Mutating a minibinder against a virion structural protein

Target, a virion structural protein: MPGIAVCNIDSAGGTIRPSGNSTGFYKGNPIAVLGDPVDGHGRSPHNSANMVQASTKAFIKGVPIVLQGMSASCGHTATGRPDATSSG

Starting minibinder: NLSRKEDAVMSYRSEKDGRMYYYSEEQLKIFMDTMNRFADEGKPFTLQEVLEEAMKEIERRNQ

This is the structural model for those sequences.
């Protein structure tokens, strides 16, 4: 079962940074949500990536959370917290 | 246990019935406190398990 992706800890080629969620946290870091920017990690399109796939089940202020294996716009997929999992 | 959709700061599709449930800011705090307590205990857990445990506390507060 995929773990939740957490900003500042998890990556999709580059570190996922907080943008769309300021209220849901895992150990002091925001849970990653749809649209969160991904640090630059190469040439285009890796230098301007953001999360484009997210959960169909869990939403914070209407924005779905990112789970391990979900895609960034650059084609990389997210890592996740192995201890905190969700079925989708 | 459900908040009105327009007032919700968290929503979750239950695995039991497939319905979307909506939660208040207070209920989100209970959920997050529960999840982080489970993480501090150091064993694996699911978001569904967190929700089920958080609902017990929500119901206790409504008694």
């Amino acid at each position: 079962m995929p773990g939740i992706a957490v900003c500042n800890i998890d990556s999709a080629g580059g570190t996922i940074r907080p943008s769309g969620n300021s209220t849901g946290f895992y150990k002091g870091n925001p849970i990653a949500v749809l649209g969160d920017p991904v640090d630059g990690h190469g040439r285009s399109p890796h230098n301007s990536a953001n999360m484009v796939q997210a959960s169909t089940k869990a939403f914070i202020k209407g924005v779905p959370i990112v789970l391990q294996g979900m895609s960034a716009s650059c084609g990389h997929t997210a890592t996740g917290r192995p201890d905190a999992t969700s079925s989708g | 246990n459900l908040s009105r959709k327009e007032d919700a700061v968290m929503s979750y599709r239950s695995e039991k019935d497939g319905r979307m449930y909506y939660y208040s800011e207070e209920q989100l705090k209970i959920f997050m406190d529960t999840m982080n307590r489970f993480a501090d205990e150091g064993k694996p857990f699911t978001l569904q398990e967190v929700l089920e445990e958080a609902m017990k506390e929500i119901e206790r507060r409504n008694q």

Every structure and binding outcome here is a computed prediction, not a measurement.

Q: Label the L28W/M35D candidate as gain, loss or neutral for binding, relative to the starting design.

A: A large predicted loss, so the starting design remains the template, the running best on which each candidate is built. In binder helix 2, Leu28 rests against target Thr23 and Met35 against target Tyr26. The candidate cannot be placed reliably on the target. Tryptophan may be too bulky, or aspartate may put a charge where a nonpolar group belongs, but their effects cannot be separated.

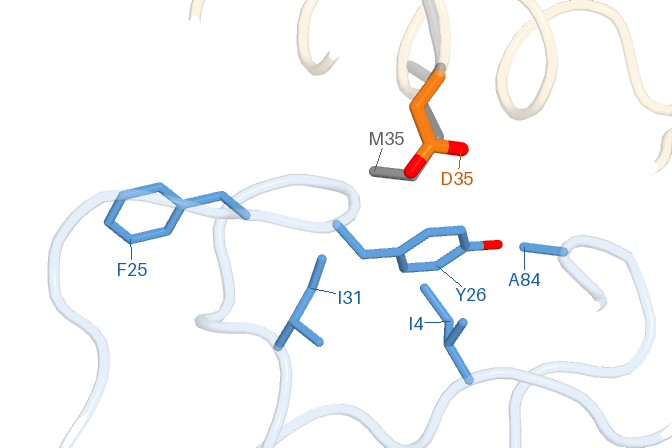
M35D overlaid on the earlier pose near target Phe25, Tyr26 and Ile31, with the old side chain gray, the new one orange and target residues blue. Throughout, dashed lines are the polar contacts of just the one model drawn; the text goes by what most predictions agree on, which may be fewer bonds.

Q: Is L28M deleterious to binding of the target?

A: No, it is predicted to be advantageous, and this candidate becomes the template. Binder Met28 keeps leucine's contact with target Thr23 and also reaches target Ile60. Its longer, flexible side chain probably covers hydrophobic surface that leucine leaves open.

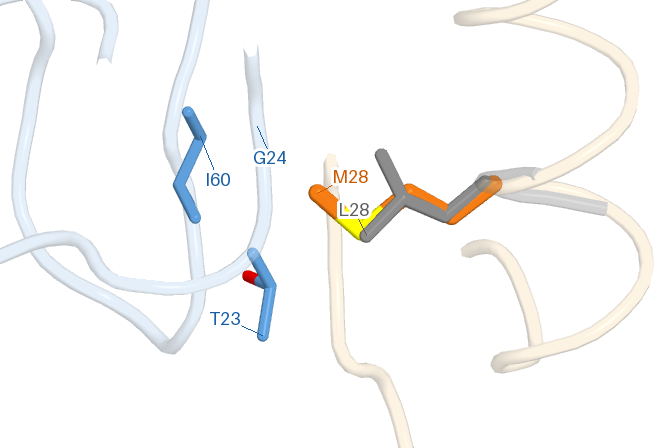
L28M beside target Thr23, Gly24 and Ile60.

Q: I'm tempted to drop M28Y/M32V from the panel. Would that mean missing a better binder?

A: No, drop it; predicted binding declines. Binder Tyr28 still meets target Thr23 and Ile60, and adds packing and a hydrogen bond at the Gly24 backbone. However, binder Met32 lay against target Gly24 and Ile31, whereas the shorter valine only grazes Gly24 and Phe25. Binder Ala39 also loses target Lys27. Looser packing along helix 2 may outweigh the new contacts.

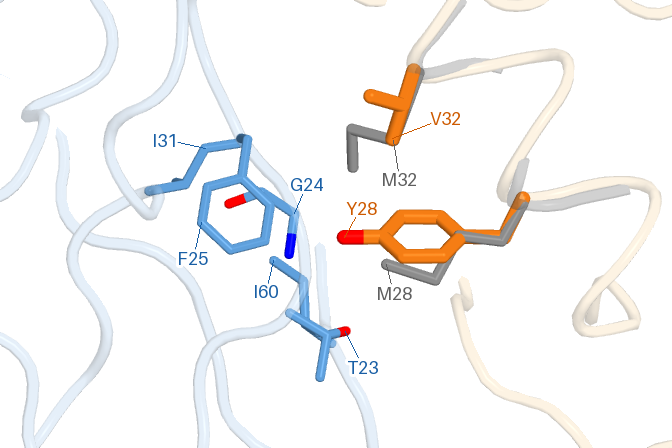
M28Y/M32V with target Thr23, Gly24, Phe25, Ile31 and Ile60.

Q: Is N36Q/F45L a gain, a loss or neutral for binding?

A: A large computed loss. In the template, binder Asn36 hydrogen-bonds to the backbone of target Phe25 and Lys27. Phe45, in a binder loop, lies against target Asp83 and Ala84 while its backbone pairs with Asp83 and Thr85. No dependable bound arrangement emerges for the candidate. Glutamine may overshoot the hydrogen bonds, and leucine may support the loop less well than a ring.

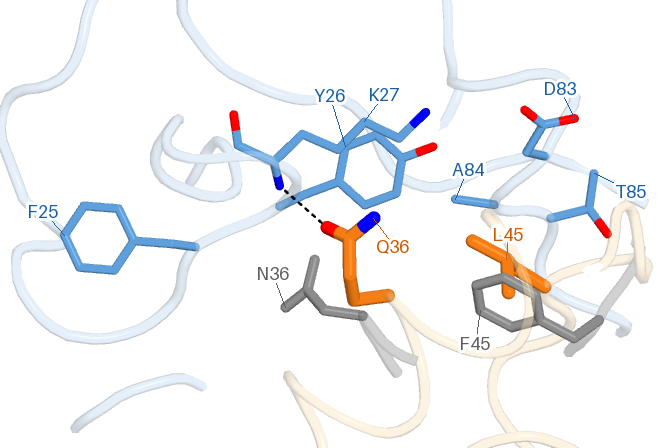
N36Q/F45L with target Phe25, Lys27, Asp83, Ala84 and Thr85.

Q: Does M32L harm binding of the target?

A: No, it is modelled as neutral, and the template keeps Met32. Leucine at this helix 2 position holds the contact with target Gly24 but gives up Ile31, which suggests that reaching Ile31 from here is dispensable.

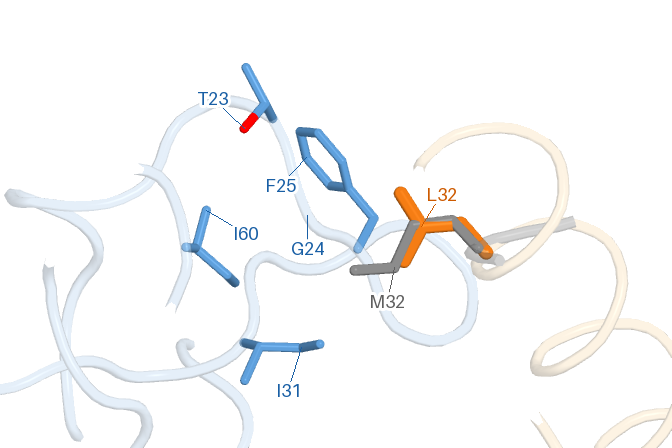
M32L near target Gly24, Phe25 and Ile31.

Q: Would leaving out D17E/M32I mean missing a better binder?

A: No, leave it out; predicted binding falls sharply. Binder loop residue 17 has no lasting target contact as either aspartate or glutamate. Binder Ile32 keeps target Gly24 but loses Ile31, which binder Met35 now touches, and binder Met28 comes away from target Ile60. That rearrangement may be costly, though this pair alone cannot show which mutation causes it.

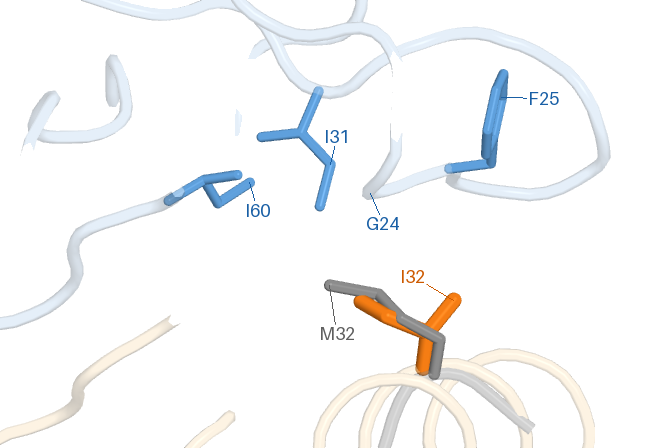
M32I near target Gly24, Phe25, Ile31 and Ile60.

Q: Label M10H/L47Y as gain, loss or neutral with respect to binding.

A: Loss, and a large one in the prediction. Leu47, in binder helix 3, normally nestles against target Ile4 and Ser86 and pairs its backbone with Thr85. The candidate docks differently: Tyr47 meets target Ile4, Tyr26, Ile31 and Ala84 and pairs with the Phe25 backbone. Binder residue 10, which as methionine only brushed target Phe59 and Lys61, now hydrogen-bonds to the Thr85 backbone. Tyrosine may not fit the leucine site, although histidine could also drive the shift.

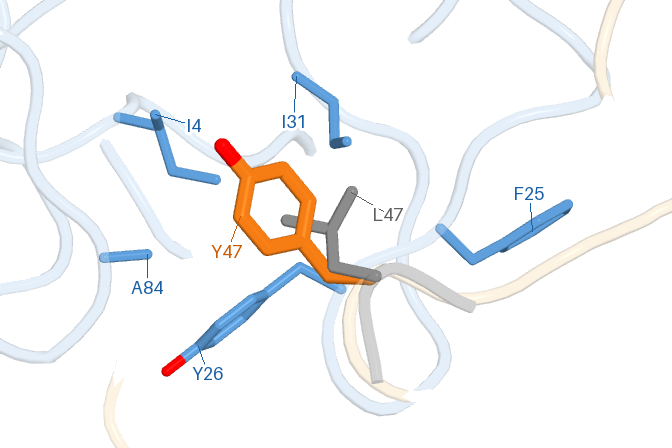
L47Y with target Ile4, Phe25, Tyr26, Ile31 and Ala84, the old binder overlaid on the new pose.

Q: Is M32I on its own deleterious to binding?

A: No, it is predicted to be neutral, and the template stays. Like leucine, binder Ile32 touches target Gly24 without Ile31. The large D17E/M32I loss therefore seems to come from D17E or from the combination, although no direct contact of binder residue 17 explains it.

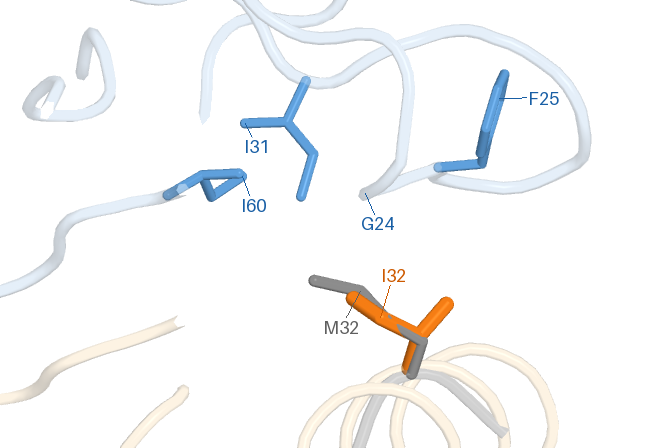
M32I beside target Gly24, Phe25, Ile31 and Ile60.

Q: If I drop M32L/F45L, do I miss a better binder?

A: No; it is expected to bind far worse. The candidate finds no convincing position on the target. Since M32L alone is neutral, suspicion falls on F45L, which also appeared alongside N36Q. The flat ring of binder Phe45 probably fits against target Asp83 and Ala84 in a way that branched leucine cannot copy.

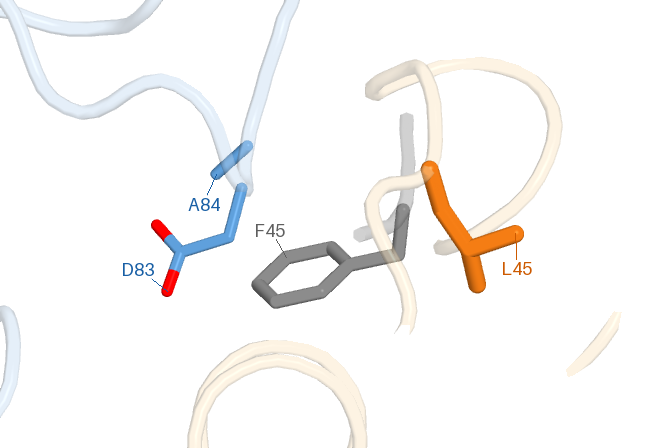
F45L beside target Asp83 and Ala84.

Q: Gain, loss or neutral: which describes M28L/E49D?

A: A predicted loss. Returning binder position 28 to leucine keeps target Thr23 but forfeits Ile60. Residue 49, in binder helix 3, makes no sustained target contact in either form. The result mirrors the earlier benefit of L28M, though E49D may contribute.

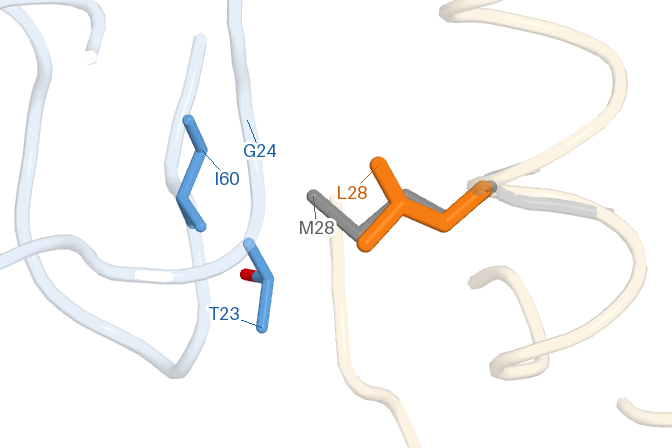
M28L with target Thr23, Gly24 and Ile60.

Q: Is D40E detrimental to binding?

A: No, the computed effect is neutral, and it is not carried forward. This residue in binder helix 2 only skims target Lys27 before and after. Lengthening the acidic side chain produces no steady salt bridge to that lysine.

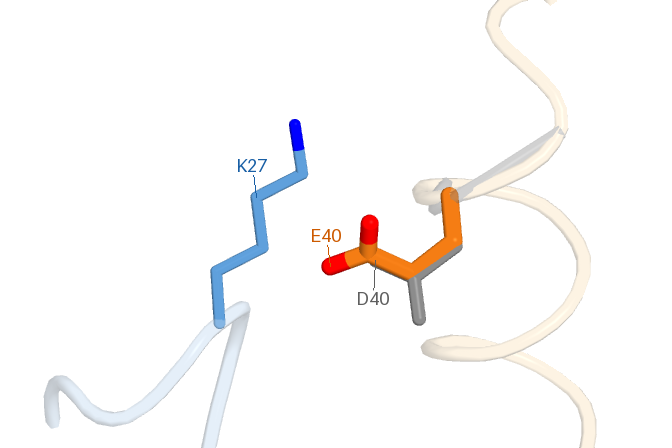
D40E beside target Lys27.

Q: I'm tempted to drop S14D/E49D. Would I be passing over a better binder?

A: Yes, keep it; it is predicted to bind better, and both mutations enter the template. Neither binder position, 14 in strand 1 or 49 in helix 3, holds a stable target contact before or after, so the contacts do not explain the gain. S14D adds a negative charge that might act at a distance, but it is not tested alone.

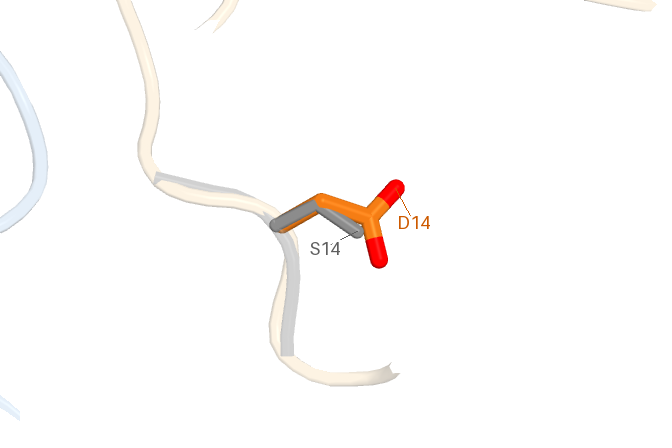
S14D on the binder, with no target residue near enough to draw.

Q: Label R13Y/F45N as gain, loss or neutral for binding.

A: A large modelled loss. Binder Tyr13 preserves arginine's backbone pairing and packing with target Lys57. Binder Asn45 still pairs with the backbone of target Asp83 and Thr85, but the packing against Asp83 and Ala84 disappears. Elsewhere, binder Tyr12 and Glu15 gain contact with target Lys57, and binder Met35 with target Ile4, while binder Met28 and Ala39 lose target Ile60 and Lys27, respectively. Backbone bonds seem insufficient without the Phe45 ring, though R13Y may share the blame.

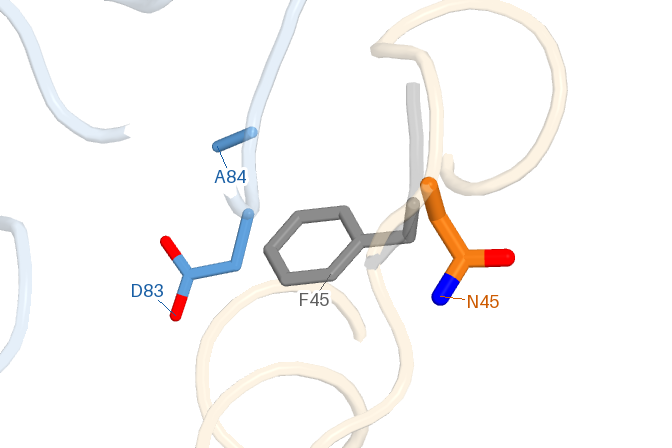
F45N beside target Asp83 and Ala84.

Q: Is V9F/M28F deleterious to binding of the target?

A: No, it improves predicted binding, and this candidate becomes the template. In binder strand 1, Phe9 pairs with and leans on target Lys61 just as valine did. Binder Phe28 retains target Thr23 and Ile60 and adds Gly24. A broad nonpolar ring plausibly covers this patch better than methionine, but the pair does not isolate its effect.

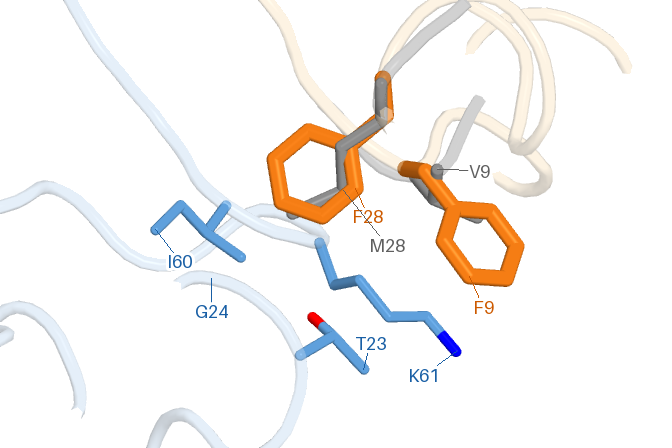
V9F/M28F with target Thr23, Gly24, Ile60 and Lys61.

Q: Would cutting M32Q/L47N from the panel cost me a better binder?

A: No, cut it; computed binding drops steeply. Binder Met32, which in this template lies against target Gly24 and Phe25, becomes a glutamine that touches Gly24 and hydrogen-bonds to the Phe25 backbone. Binder Asn47 keeps target Thr85 and Ser86 and adds a hydrogen bond to Ser86, but loses Ile4. Polar groups must shed water to enter an interface, so the new bonds probably fail to repay the lost hydrophobic packing.

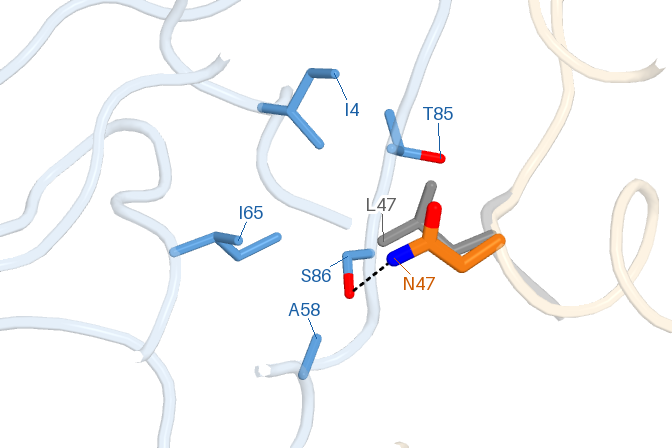
L47N near target Ile4, Thr85 and Ser86.

Q: Does M35F/N36M count as gain, loss or neutral?

A: A large predicted loss. The binder settles in a different orientation. Its residue 35 leaves target Tyr26 for Met1, Ala58, Ile65 and Leu67, and its residue 36 trades hydrogen bonds to target Phe25 and Lys27 for contact with Met1. Methionine cannot reproduce asparagine's amide bonding, and phenylalanine may crowd target Tyr26; either could dislodge helix 2.

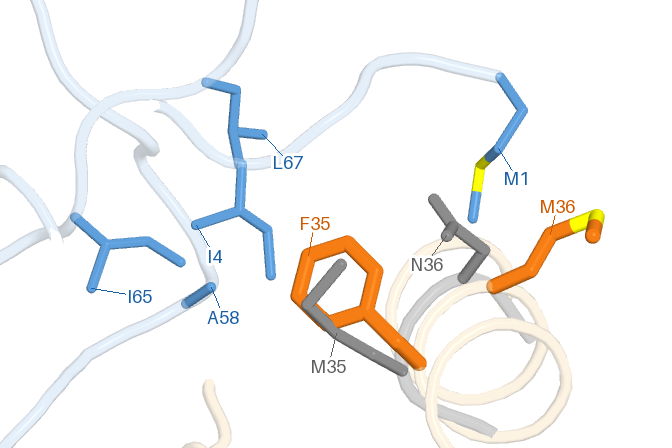
M35F/N36M with target Met1, Ala58, Ile65 and Leu67, the old binder overlaid on the new pose.

Q: Does E15P/F28L impair binding?

A: Yes, it is predicted to be strongly deleterious. Proline removes the hydrogen bond from binder Glu15 to target Ser87 and may constrain its loop. Binder Leu28 touches only target Thr23, giving up Gly24 and Ile60. Both changes plausibly matter, and leucine again falls short of that hydrophobic surface.

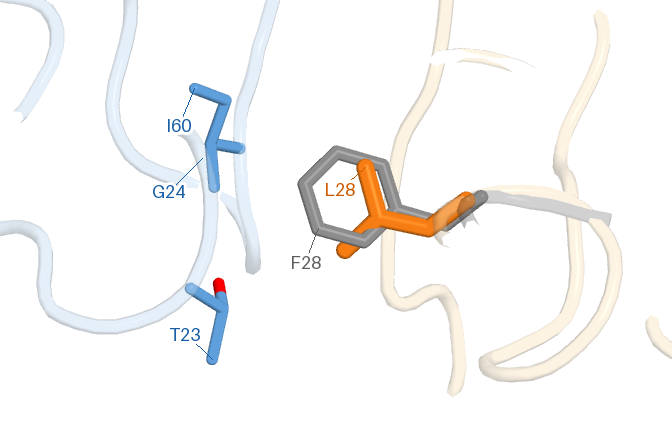
F28L with target Thr23, Gly24 and Ile60.

Q: Suppose I drop F9V. Would I miss a better binder?

A: No, it is expected to bind about the same, and the template keeps Phe9. Either residue pairs its backbone with target Lys61 and rests against it. This reversal separates the earlier V9F/M28F pair and points to M28F as the source of that gain.

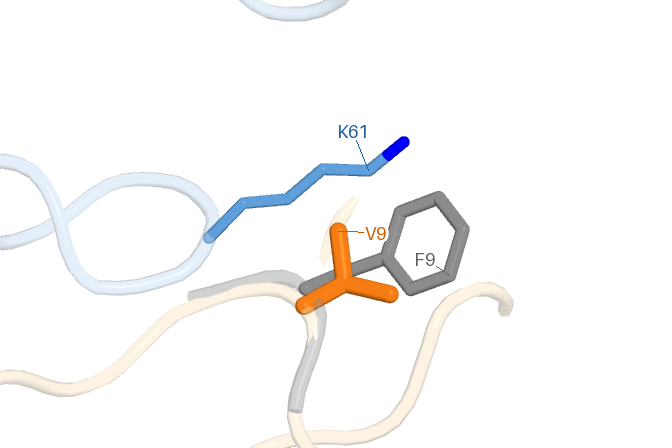
F9V beside target Lys61.

Q: Label E15R/T46S as gain, loss or neutral with respect to binding.

A: A predicted loss. Binder Arg15 merely grazes target Ser87, where glutamate made a hydrogen bond. Binder Thr46 sat against target Met1, but serine, lacking the methyl group, makes only glancing contact with Met1 and Thr85. Either weakened loop contact could account for the decline.

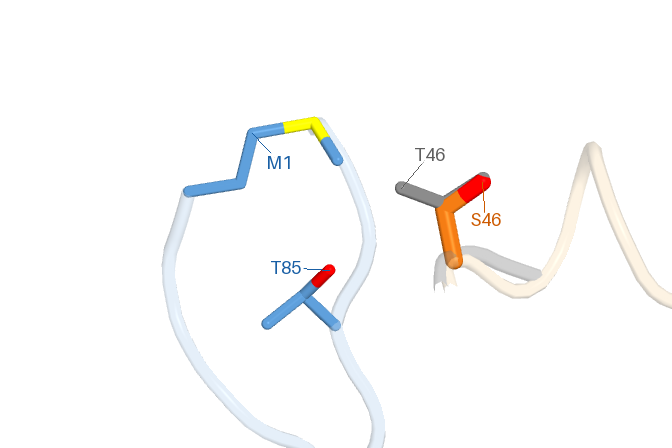
T46S near target Met1 and Thr85.

The best design overall carries V9F/S14D/L28F/E49D. It has a confidently modelled interface and is predicted to bind far better than the starting design.

Final sequence: NLSRKEDAFMSYRDEKDGRMYYYSEEQFKIFMDTMNRFADEGKPFTLQDVLEEAMKEIERRNQ

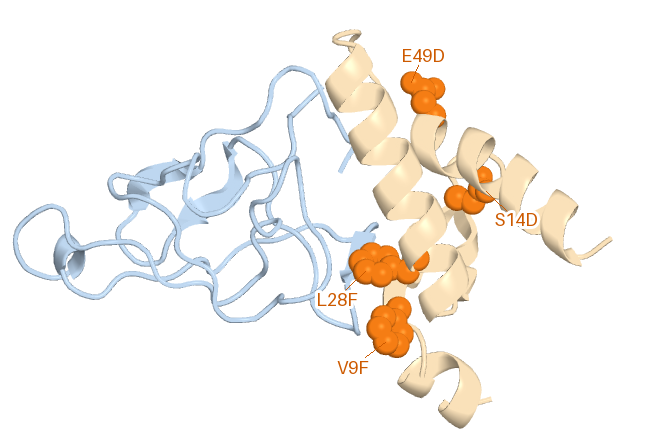
The whole final complex, with the target pale blue, the binder pale orange and the side chains that differ from the start as orange spheres.

The predictions favor a binder that pairs with the target's backbone in two places. Binder positions 9, 11 and 13 run along target Lys61, Phe59 and Lys57, with valine or phenylalanine serving about equally at 9. Binder positions 45 and 47 pair with target Asp83 and Thr85, and here side chains appear to matter too: phenylalanine at 45 to cover target Asp83 and Ala84, and leucine at 47 to meet target Ile4.

On binder helix 2, the preference is for a nonpolar residue at 28 that reaches target Ile60, with phenylalanine ahead of methionine and methionine ahead of leucine. Position 32 accepts methionine, leucine or isoleucine. On the evidence of paired mutations, the predictions also favor keeping binder Met35 against target Tyr26, binder Asn36 bonded to the backbone of target Phe25 and Lys27, and binder Glu15 bonded to target Ser87. Without any contact to explain it, they favor binder Asp14 and Asp49 together, and leaving Asp17 alone.

The changes to avoid, by these predictions, are removing the ring at binder position 45, putting polar or aromatic residues at 35 or 47, and giving up the hydrogen bonds at 15 or 36.